# Mutating a nanobody against an ArsR family transcriptional regulator

Target, an ArsR family transcriptional regulator: MRPLTHPSIEDITVEGILHALSDPVRAAIYARLTCADRANTCSAFLQMQDRAIPKSTLSQHFRALREAGLIRSERRGVEMLNTSRFEEIEQRFPGLLPAILKAHTAQSAGKPPTATRKAPAAKAG

Starting nanobody, numbered sequentially rather than by an antibody scheme: QVQLVESGGGSVQAGGSLRLSCAASGKTSSIKFMGWFRQAPGKEREGVAALLVASGFTYYADSVKGRFTVSLDNAKNTVYLQMNSLKPEDTALYYCAATEKYSFAWLATESYDYWGQGTQVTVSA

Co-folded model of the target and the binder:
């Protein structure tokens, strides 16, 4: 089994972080992993969101986060456990991730439901 | 279990300064955020300032930005709120709060698990 590759903290770049978090799905994944009180699997994330995302697309998002250094992934049996590297990055780039995550949270929380919109999780595709 | 005890409240004339202290005890190593809140009579409790323990990064409500400074003394497990250029509208009961979770809604009361008893600040015109 091939070992997972994670950049060292010294090799993580601001540009890599910004690029990885420029995708709204990756930003949401990272925000949820950072705010959760436990490690999450790709399967657990799929169950927690409003929209269906293909497993292959979700795996690509987790890989992009891992390669940018935002998460650490560890194989446990048949599952992959992911944890946020928030505190490591915070030590190196103080305030960077808090600003992004606060803005992302505010943007998502402030979105009003439309008059015709139902909770899209049941039909999201 | 974390216990928080505020001190340093009092009466001061407008334009004056006060420094509040919040001593944390118990299992303080798990604290992620510490914050200050205030409640004026007949008003809802509102967030004033917050500090991320991992880096010392700080966040302020717009109404106090530039006048108040939050800081942490890790050796004493004590967070401070330096309040300068005080105004009568700063009159309130000030509470210290702490949490063991990341939420990045830093000034929201529901983000915090532990609360102090409060210390009164009164600013005369």
């Amino acid at each position: 089994m091939r070992p997972l590759t994670h950049p060292s903290i010294e090799d993580i770049t601001v540009e890599g972080i910004l690029h990885a978090l420029s995708d709204p799905v990756r930003a949401a994944i990272y925000a949820r992993l950072t705010c959760a009180d436990r490690a999450n699997t790709c399967s657990a994330f799929l169950q927690m969101q409003d929209r269906a995302i293909p497993k292959s697309t979700l795996s690509q998002h987790f890989r992009a986060l891992r390669e940018a250094g935002l998460i650490r992934s560890e194989r446990r049996g048949v599952e992959m456990l992911n944890t946020s590297r928030f505190e490591e990055i915070e030590q190196r780039f103080p305030g960077l991730l808090p600003a992004i995550l606060k803005a992302h949270t505010a943007q998502s929380a402030g979105k009003p439901p439309t008059a015709t919109r139902k909770a899209p999780a049941a039909k999201a595709g | 279990q974390v216990q928080l005890v505020e001190s340093g409240g009092g009466s001061v004339q407008a334009g004056g300064s006060l420094r509040l202290s919040c001593a944390a005890s118990g299992k303080t190593s798990s604290i992620k955020f510490m914050g200050w809140f205030r409640q004026a009579p007949g008003k809802e409790r509102e967030g004033v300032a917050a500090l991320l323990v991992a880096s010392g990064f700080t966040y302020y409500a717009d109404s106090v930005k530039g006048r108040f400074t939050v800081s942490l003394d890790n050796a004493k497990n004590t967070v401070y709120l330096q309040m300068n250029s005080l105004k009568p509208e700063d009159t309130a009961l000030y509470y210290c709060a702490a949490t063991e979770k990341y939420s990045f809604a830093w000034l929201a009361t529901e983000s915090y698990d532990y609360w102090g008893q409060g210390t009164q600040v009164t600013v005369s015109a």

All structures and binding outcomes here are computed predictions, not measurements.

## 1. L52V

What happens when a CDR2 leucine is shortened? L52V is expected to reduce affinity. Binder L52 rests against target F86 and E90, and valine may be too short to reach them. The variant has no reliable pose to confirm this.

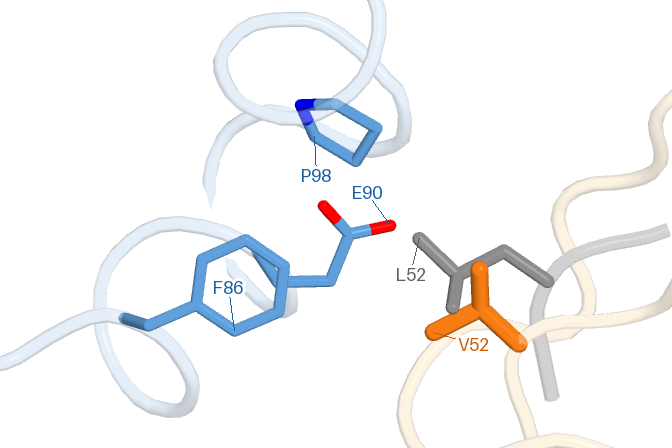
L52V, with the old side chain in gray, the new one in orange, and target F86, E90 and P98 in blue. Each close-up shows one of several predicted models, with close polar atoms joined by dashes; the description keeps to bonds found in a majority of the models.

## 2. A54V

What does a valine do two positions along? A54V is expected to enhance affinity and becomes the best design so far. Alanine makes a backbone hydrogen bond to target Q91, whereas valine lies against target E87, E90 and Q91. Its extra methyl groups probably fill space beside the carbon portions of these polar side chains.

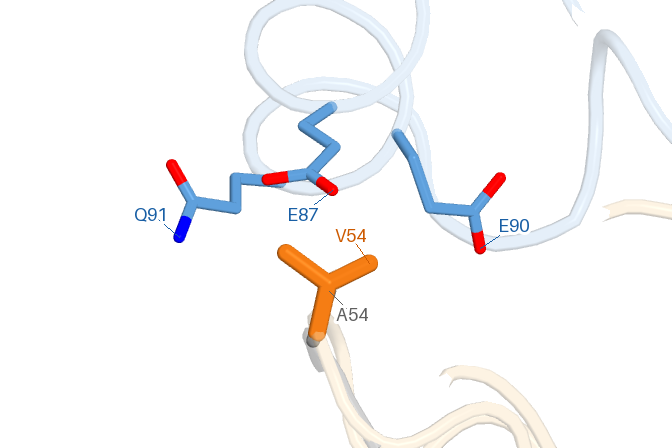
A54V with target E87, E90 and Q91, the old binder overlaid on the new pose.

## 3. S55N

Can one small polar residue replace another? With S55N, predicted binding is much weaker. Binder S55 sits against target E90 and hydrogen-bonds to it. The variant cannot be placed with confidence, perhaps because the larger amide does not fit where the hydroxyl does.

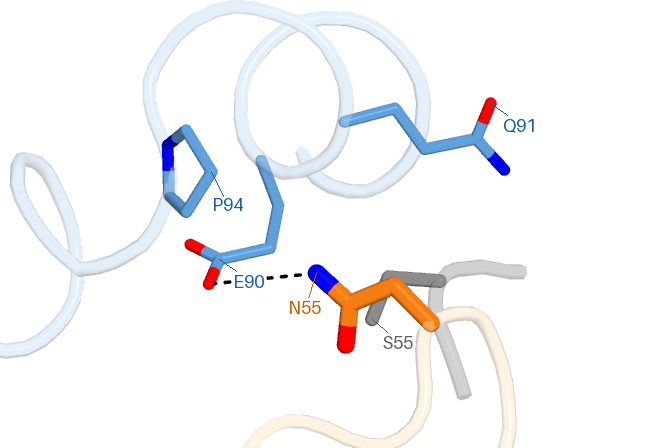
S55N with target E90, Q91 and P94.

## 4. Y102F

Does the hydroxyl of this CDR3 tyrosine matter? Y102F scores below the best design so far. The pose shifts, and the ring still meets target T34 and F86 but loses its packing and hydrogen bond with target E87. The hydroxyl appears to be a useful donor to that carboxylate.

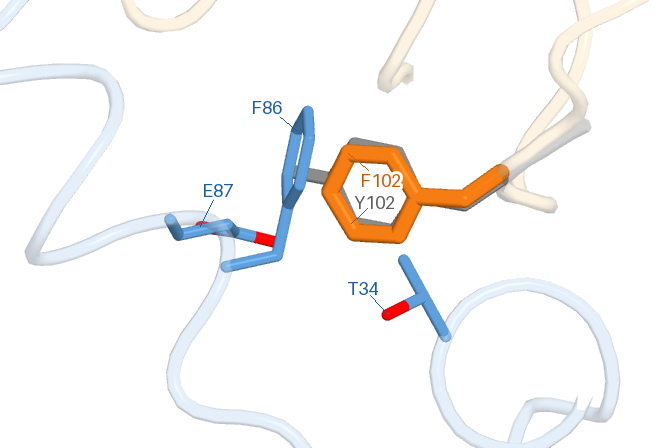
Y102F with target T34, F86 and E87, the old binder overlaid on the new pose.

## 5. F57Y+K101R+A105D

What if CDR2 and CDR3 change together? F57Y+K101R+A105D is expected to help, and all three mutations carry forward. In a shifted pose, binder Y57 adds target P94 to the existing contact with G95. Binder K101 lies against the like-charged target R38, while its replacement R101 has no stable contact, which may relieve repulsion. Binder D105 grazes target K102, and binder W106 loses its packing against target P98. No single mutation can take the credit.

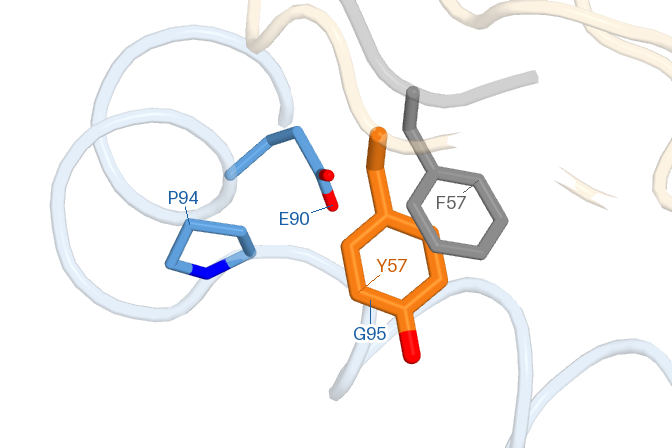
F57Y with target E90, P94 and G95.

## 6. L52W+Y57E+Y59F

How does CDR2 respond to new bulk, a new charge and a trimmed tyrosine? L52W+Y57E+Y59F is expected to hurt badly. Beforehand, binder L52 meets target F86 and E90, binder Y57 covers target P94 and G95, and binder Y59 skims the surface. Afterward, no dependable pose emerges. Crowding by tryptophan or repulsion near target E90 could contribute, but the effects cannot be separated.

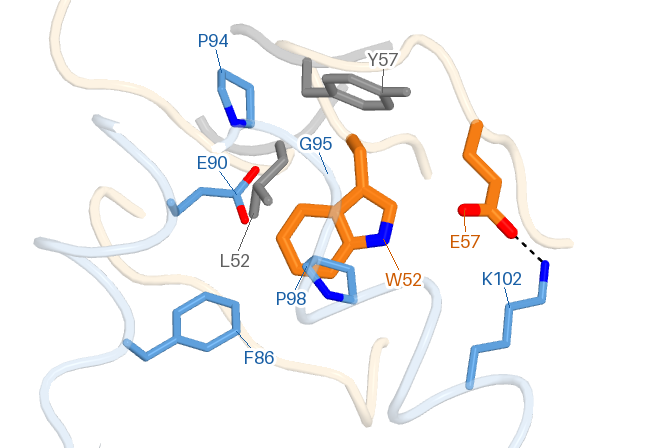
L52W+Y57E with target F86, E90, P94, G95, P98 and K102.

## 7. Y102D

Can an acid stand in for the CDR3 tyrosine? Y102D scores far below the best design so far, and its placement is uncertain. Aspartate has no ring to lay against target T34 and F86. It also replaces a hydrogen-bond donor with a charge that probably repels target E87.

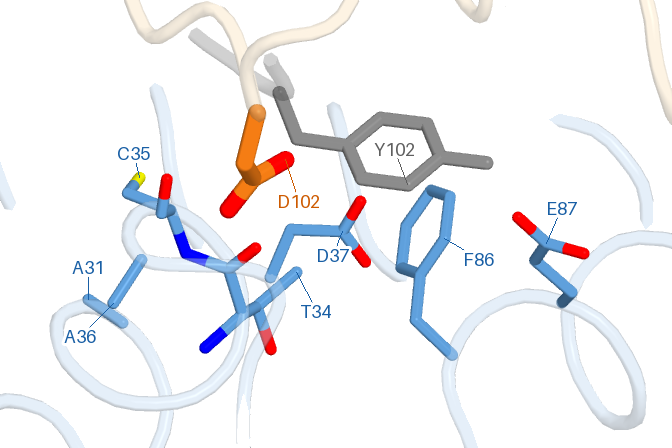
Y102D overlaid on the earlier pose, with target residues including T34, F86 and E87.

## 8. K32R+F104R+D105K

What comes of three mutations to basic residues? K32R+F104R+D105K is expected to reduce affinity sharply, and it yields no trustworthy pose. In the best design so far, binder K32 forms a salt bridge with target E87, and binder F104 nestles among target T34, C35, F86, P98, L101 and K102. Arginine plausibly suits that largely nonpolar patch poorly, and binder K105 may repel target K102, though none of these mutations is tested alone.

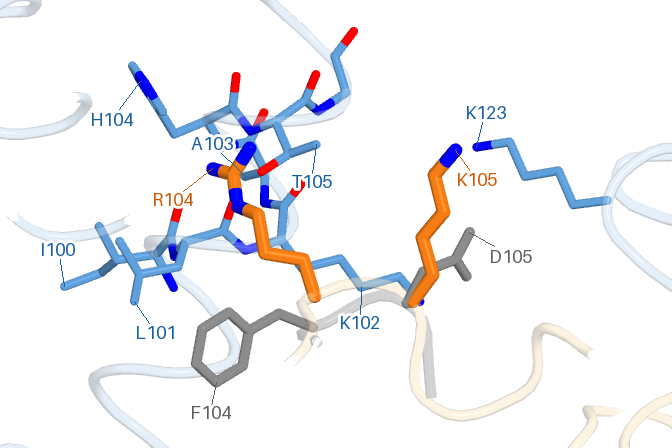
F104R+D105K overlaid on the earlier pose, with target residues including L101 and K102.

## 9. W106F

What does a smaller ring do at binder position 106? Predicted binding is stronger with W106F, so it is kept. Tryptophan only brushes target K102, whereas phenylalanine settles against target P98. As the pose shifts, binder F104 reaches target A31 and binder D105 forms a salt bridge with target K102. Less bulk may let the loop seat better.

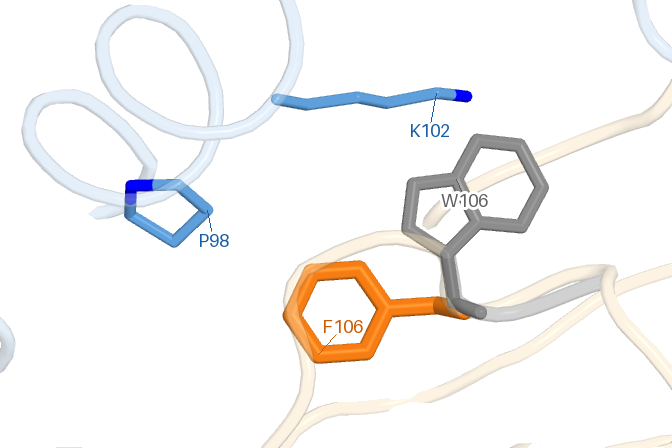
W106F with target P98 and K102.

## 10. F33I

What if a CDR1 ring becomes a branched chain? F33I is expected to enhance affinity and joins the best design so far. Neither residue makes steady contact with the target. The pose moves and binder Y59 comes against target K102, while three binder-to-target contacts disappear: Y57 to P94, F104 to A31, and the salt bridge from D105 to K102. These changes do not readily explain the gain.

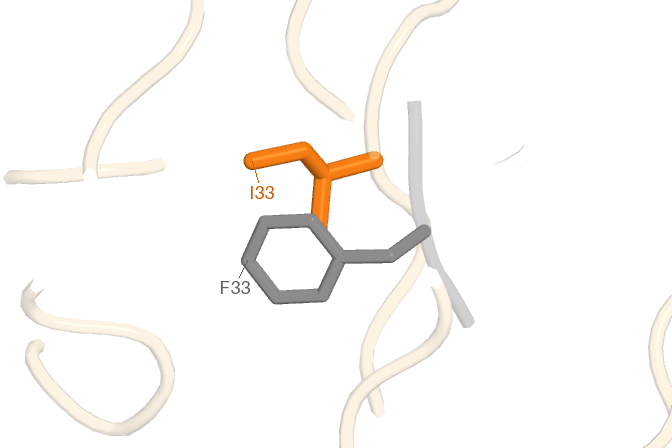
F33I, with no target residue near enough to draw.

## 11. L52R+Y59E+S103G

How do two new charges and a glycine fare? Predicted binding is far weaker for L52R+Y59E+S103G, which has no clear docking position. The mutations replace the leucine against target F86 and E90, the tyrosine against target K102, and a serine lightly touching target C35. Although the new charges look complementary to target E90 and K102, they may not make up for lost packing. The glycine could also contribute.

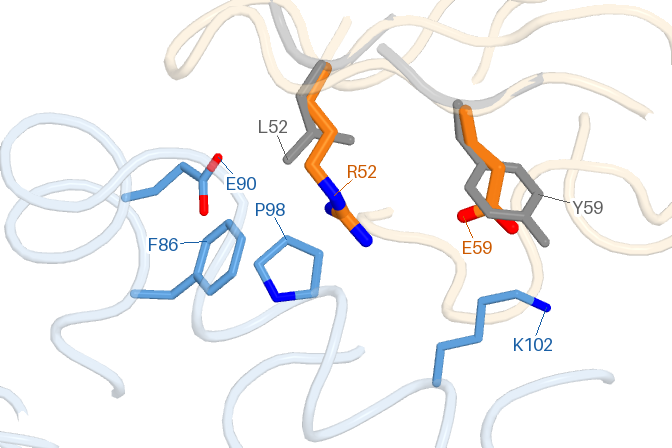
L52R+Y59E overlaid on the earlier pose, with target F86, E90, P98 and K102.

## 12. Y102S

Is a hydroxyl without a ring enough at binder position 102? Y102S is expected to hurt greatly. Tyrosine lies against target F86 and E87 and hydrogen-bonds to the latter, while serine merely grazes target T34, C35 and D37. In the shifted pose, binder K32 gains a salt bridge with target D37, but binder V54 leaves target E87. Taken with Y102F and Y102D, this suggests that both ring and hydroxyl matter.

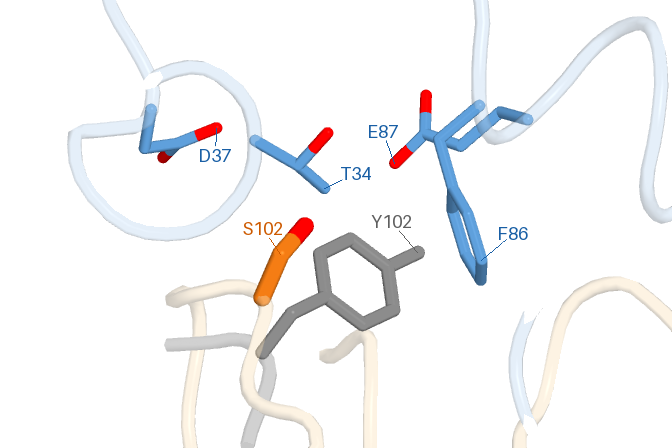
Y102S with target T34, D37, F86 and E87.

## 13. E110D

Does shortening a CDR3 acid make a difference? E110D leaves predicted binding about the same and is not kept. Glutamate has no lasting target contact, whereas aspartate forms a salt bridge with target R117 in an altered pose. The cost of shedding water may offset that attraction.

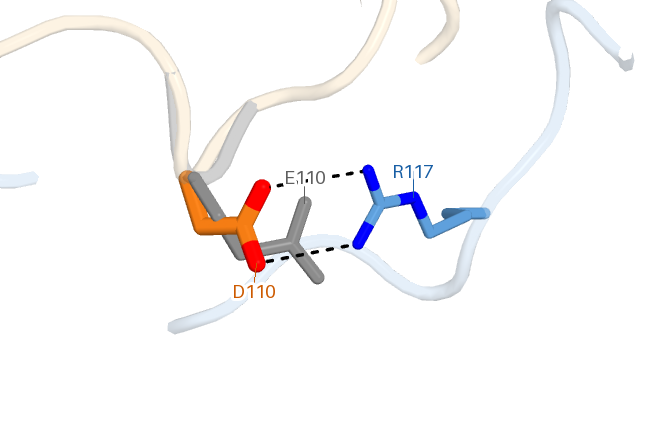
E110D with target R117, the old binder overlaid on the new pose.

## 14. S103G

What does the glycine mutation do alone? S103G scores below the best design so far. Both residues touch target C35 only lightly, but the pose changes. Binder Y57 replaces binder S55 against target P94, and binder Y59 leaves target K102. Glycine may loosen the backbone between binder Y102 and F104.

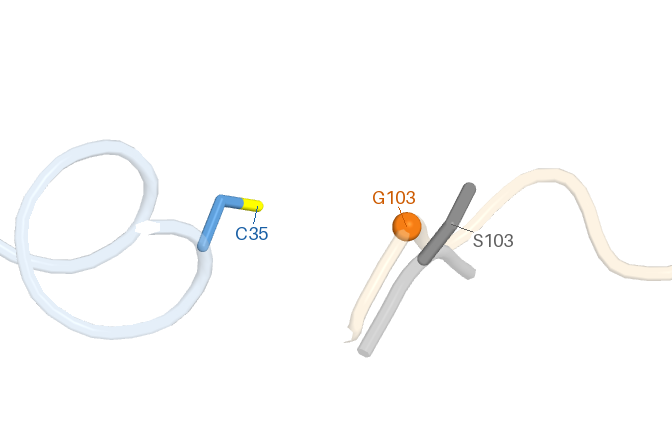
S103G with target C35, the old binder overlaid on the new pose.

## 15. F106T

Does binder position 106 need a ring? F106T scores about level with the best design so far, which stays unchanged. Threonine gives up the contact with target P98. Binder D105 gains a salt bridge with target K102 as binder Y59 leaves it, and binder Y57 takes over target P94 from binder S55. These exchanges may roughly cancel.

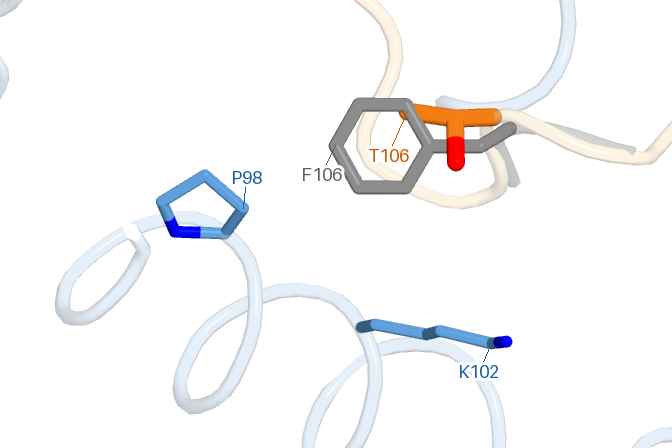
F106T with target P98 and K102.

## 16. F106S

What about the still smaller serine? F106S is expected neither to help nor to hurt appreciably, and is not adopted. The pose shifts, position 106 loses target P98, and binder Y59 loses target K102. Meanwhile, binder Y57, F104 and D105 gain contact with target P94, A31 and K102, respectively. Since phenylalanine, threonine and serine fare alike, the benefit of W106F may come mainly from removing tryptophan.

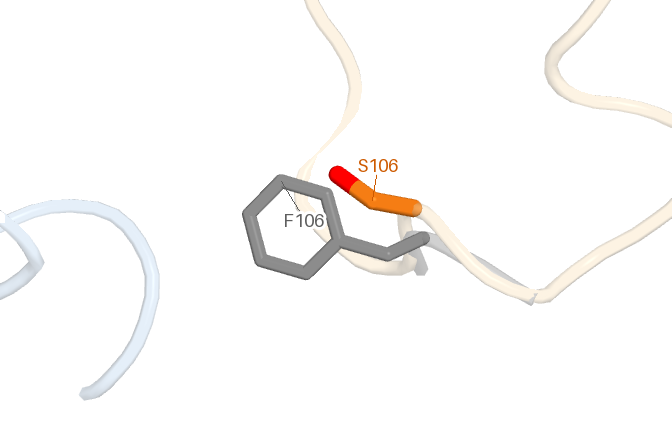
F106S, the old binder overlaid on the new pose, with no target residue near enough to draw.

## What this target wants from a binder

The best design overall is variant 10, carrying F33I+A54V+F57Y+K101R+A105D+W106F. Its predicted binding is much stronger than that of the starting design, and its interface is modelled with confidence.

Its sequence: QVQLVESGGGSVQAGGSLRLSCAASGKTSSIKIMGWFRQAPGKEREGVAALLVVSGYTYYADSVKGRFTVSLDNAKNTVYLQMNSLKPEDTALYYCAATERYSFDFLATESYDYWGQGTQVTVSA

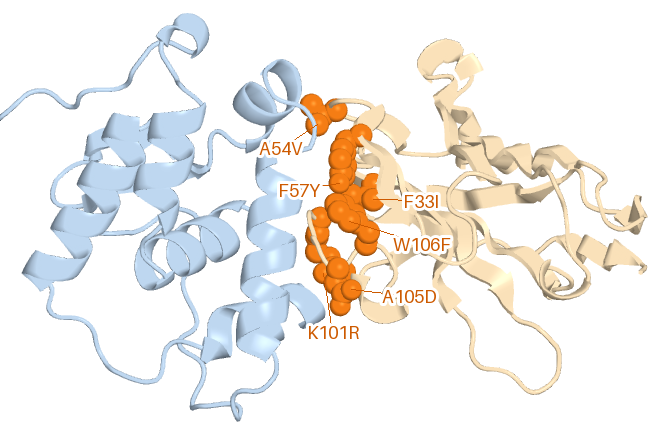
The final complex, with the target in pale blue, the binder in pale orange and the mutated side chains as orange spheres.

The predictions favor two aromatic anchors in CDR3. Binder Y102 needs both its ring against target F86 and its hydroxyl toward target E87. Binder F104 covers the patch around target F86, P98 and L101, although its importance is inferred from contacts and a combined variant.

Along the target helix bearing E87, E90 and Q91, close fit appears to count: the predictions favor leucine at binder position 52, valine at 54 and a small hydrogen-bonding serine at 55. Binder K32 pairs with target E87, while binder Y57 and Y59 extend the interface toward target G95, P98 and K102. Isoleucine is preferred at binder position 33 for unclear reasons, and position 106 accepts several residues smaller than tryptophan.

The predictions argue against trimming binder L52 or Y102, enlarging S55, or putting glycine at 103. Every variant that places a charge at binder position 52, 57, 59, 102 or 104 scores far below its parent, though only at 102 is that mutation tested alone.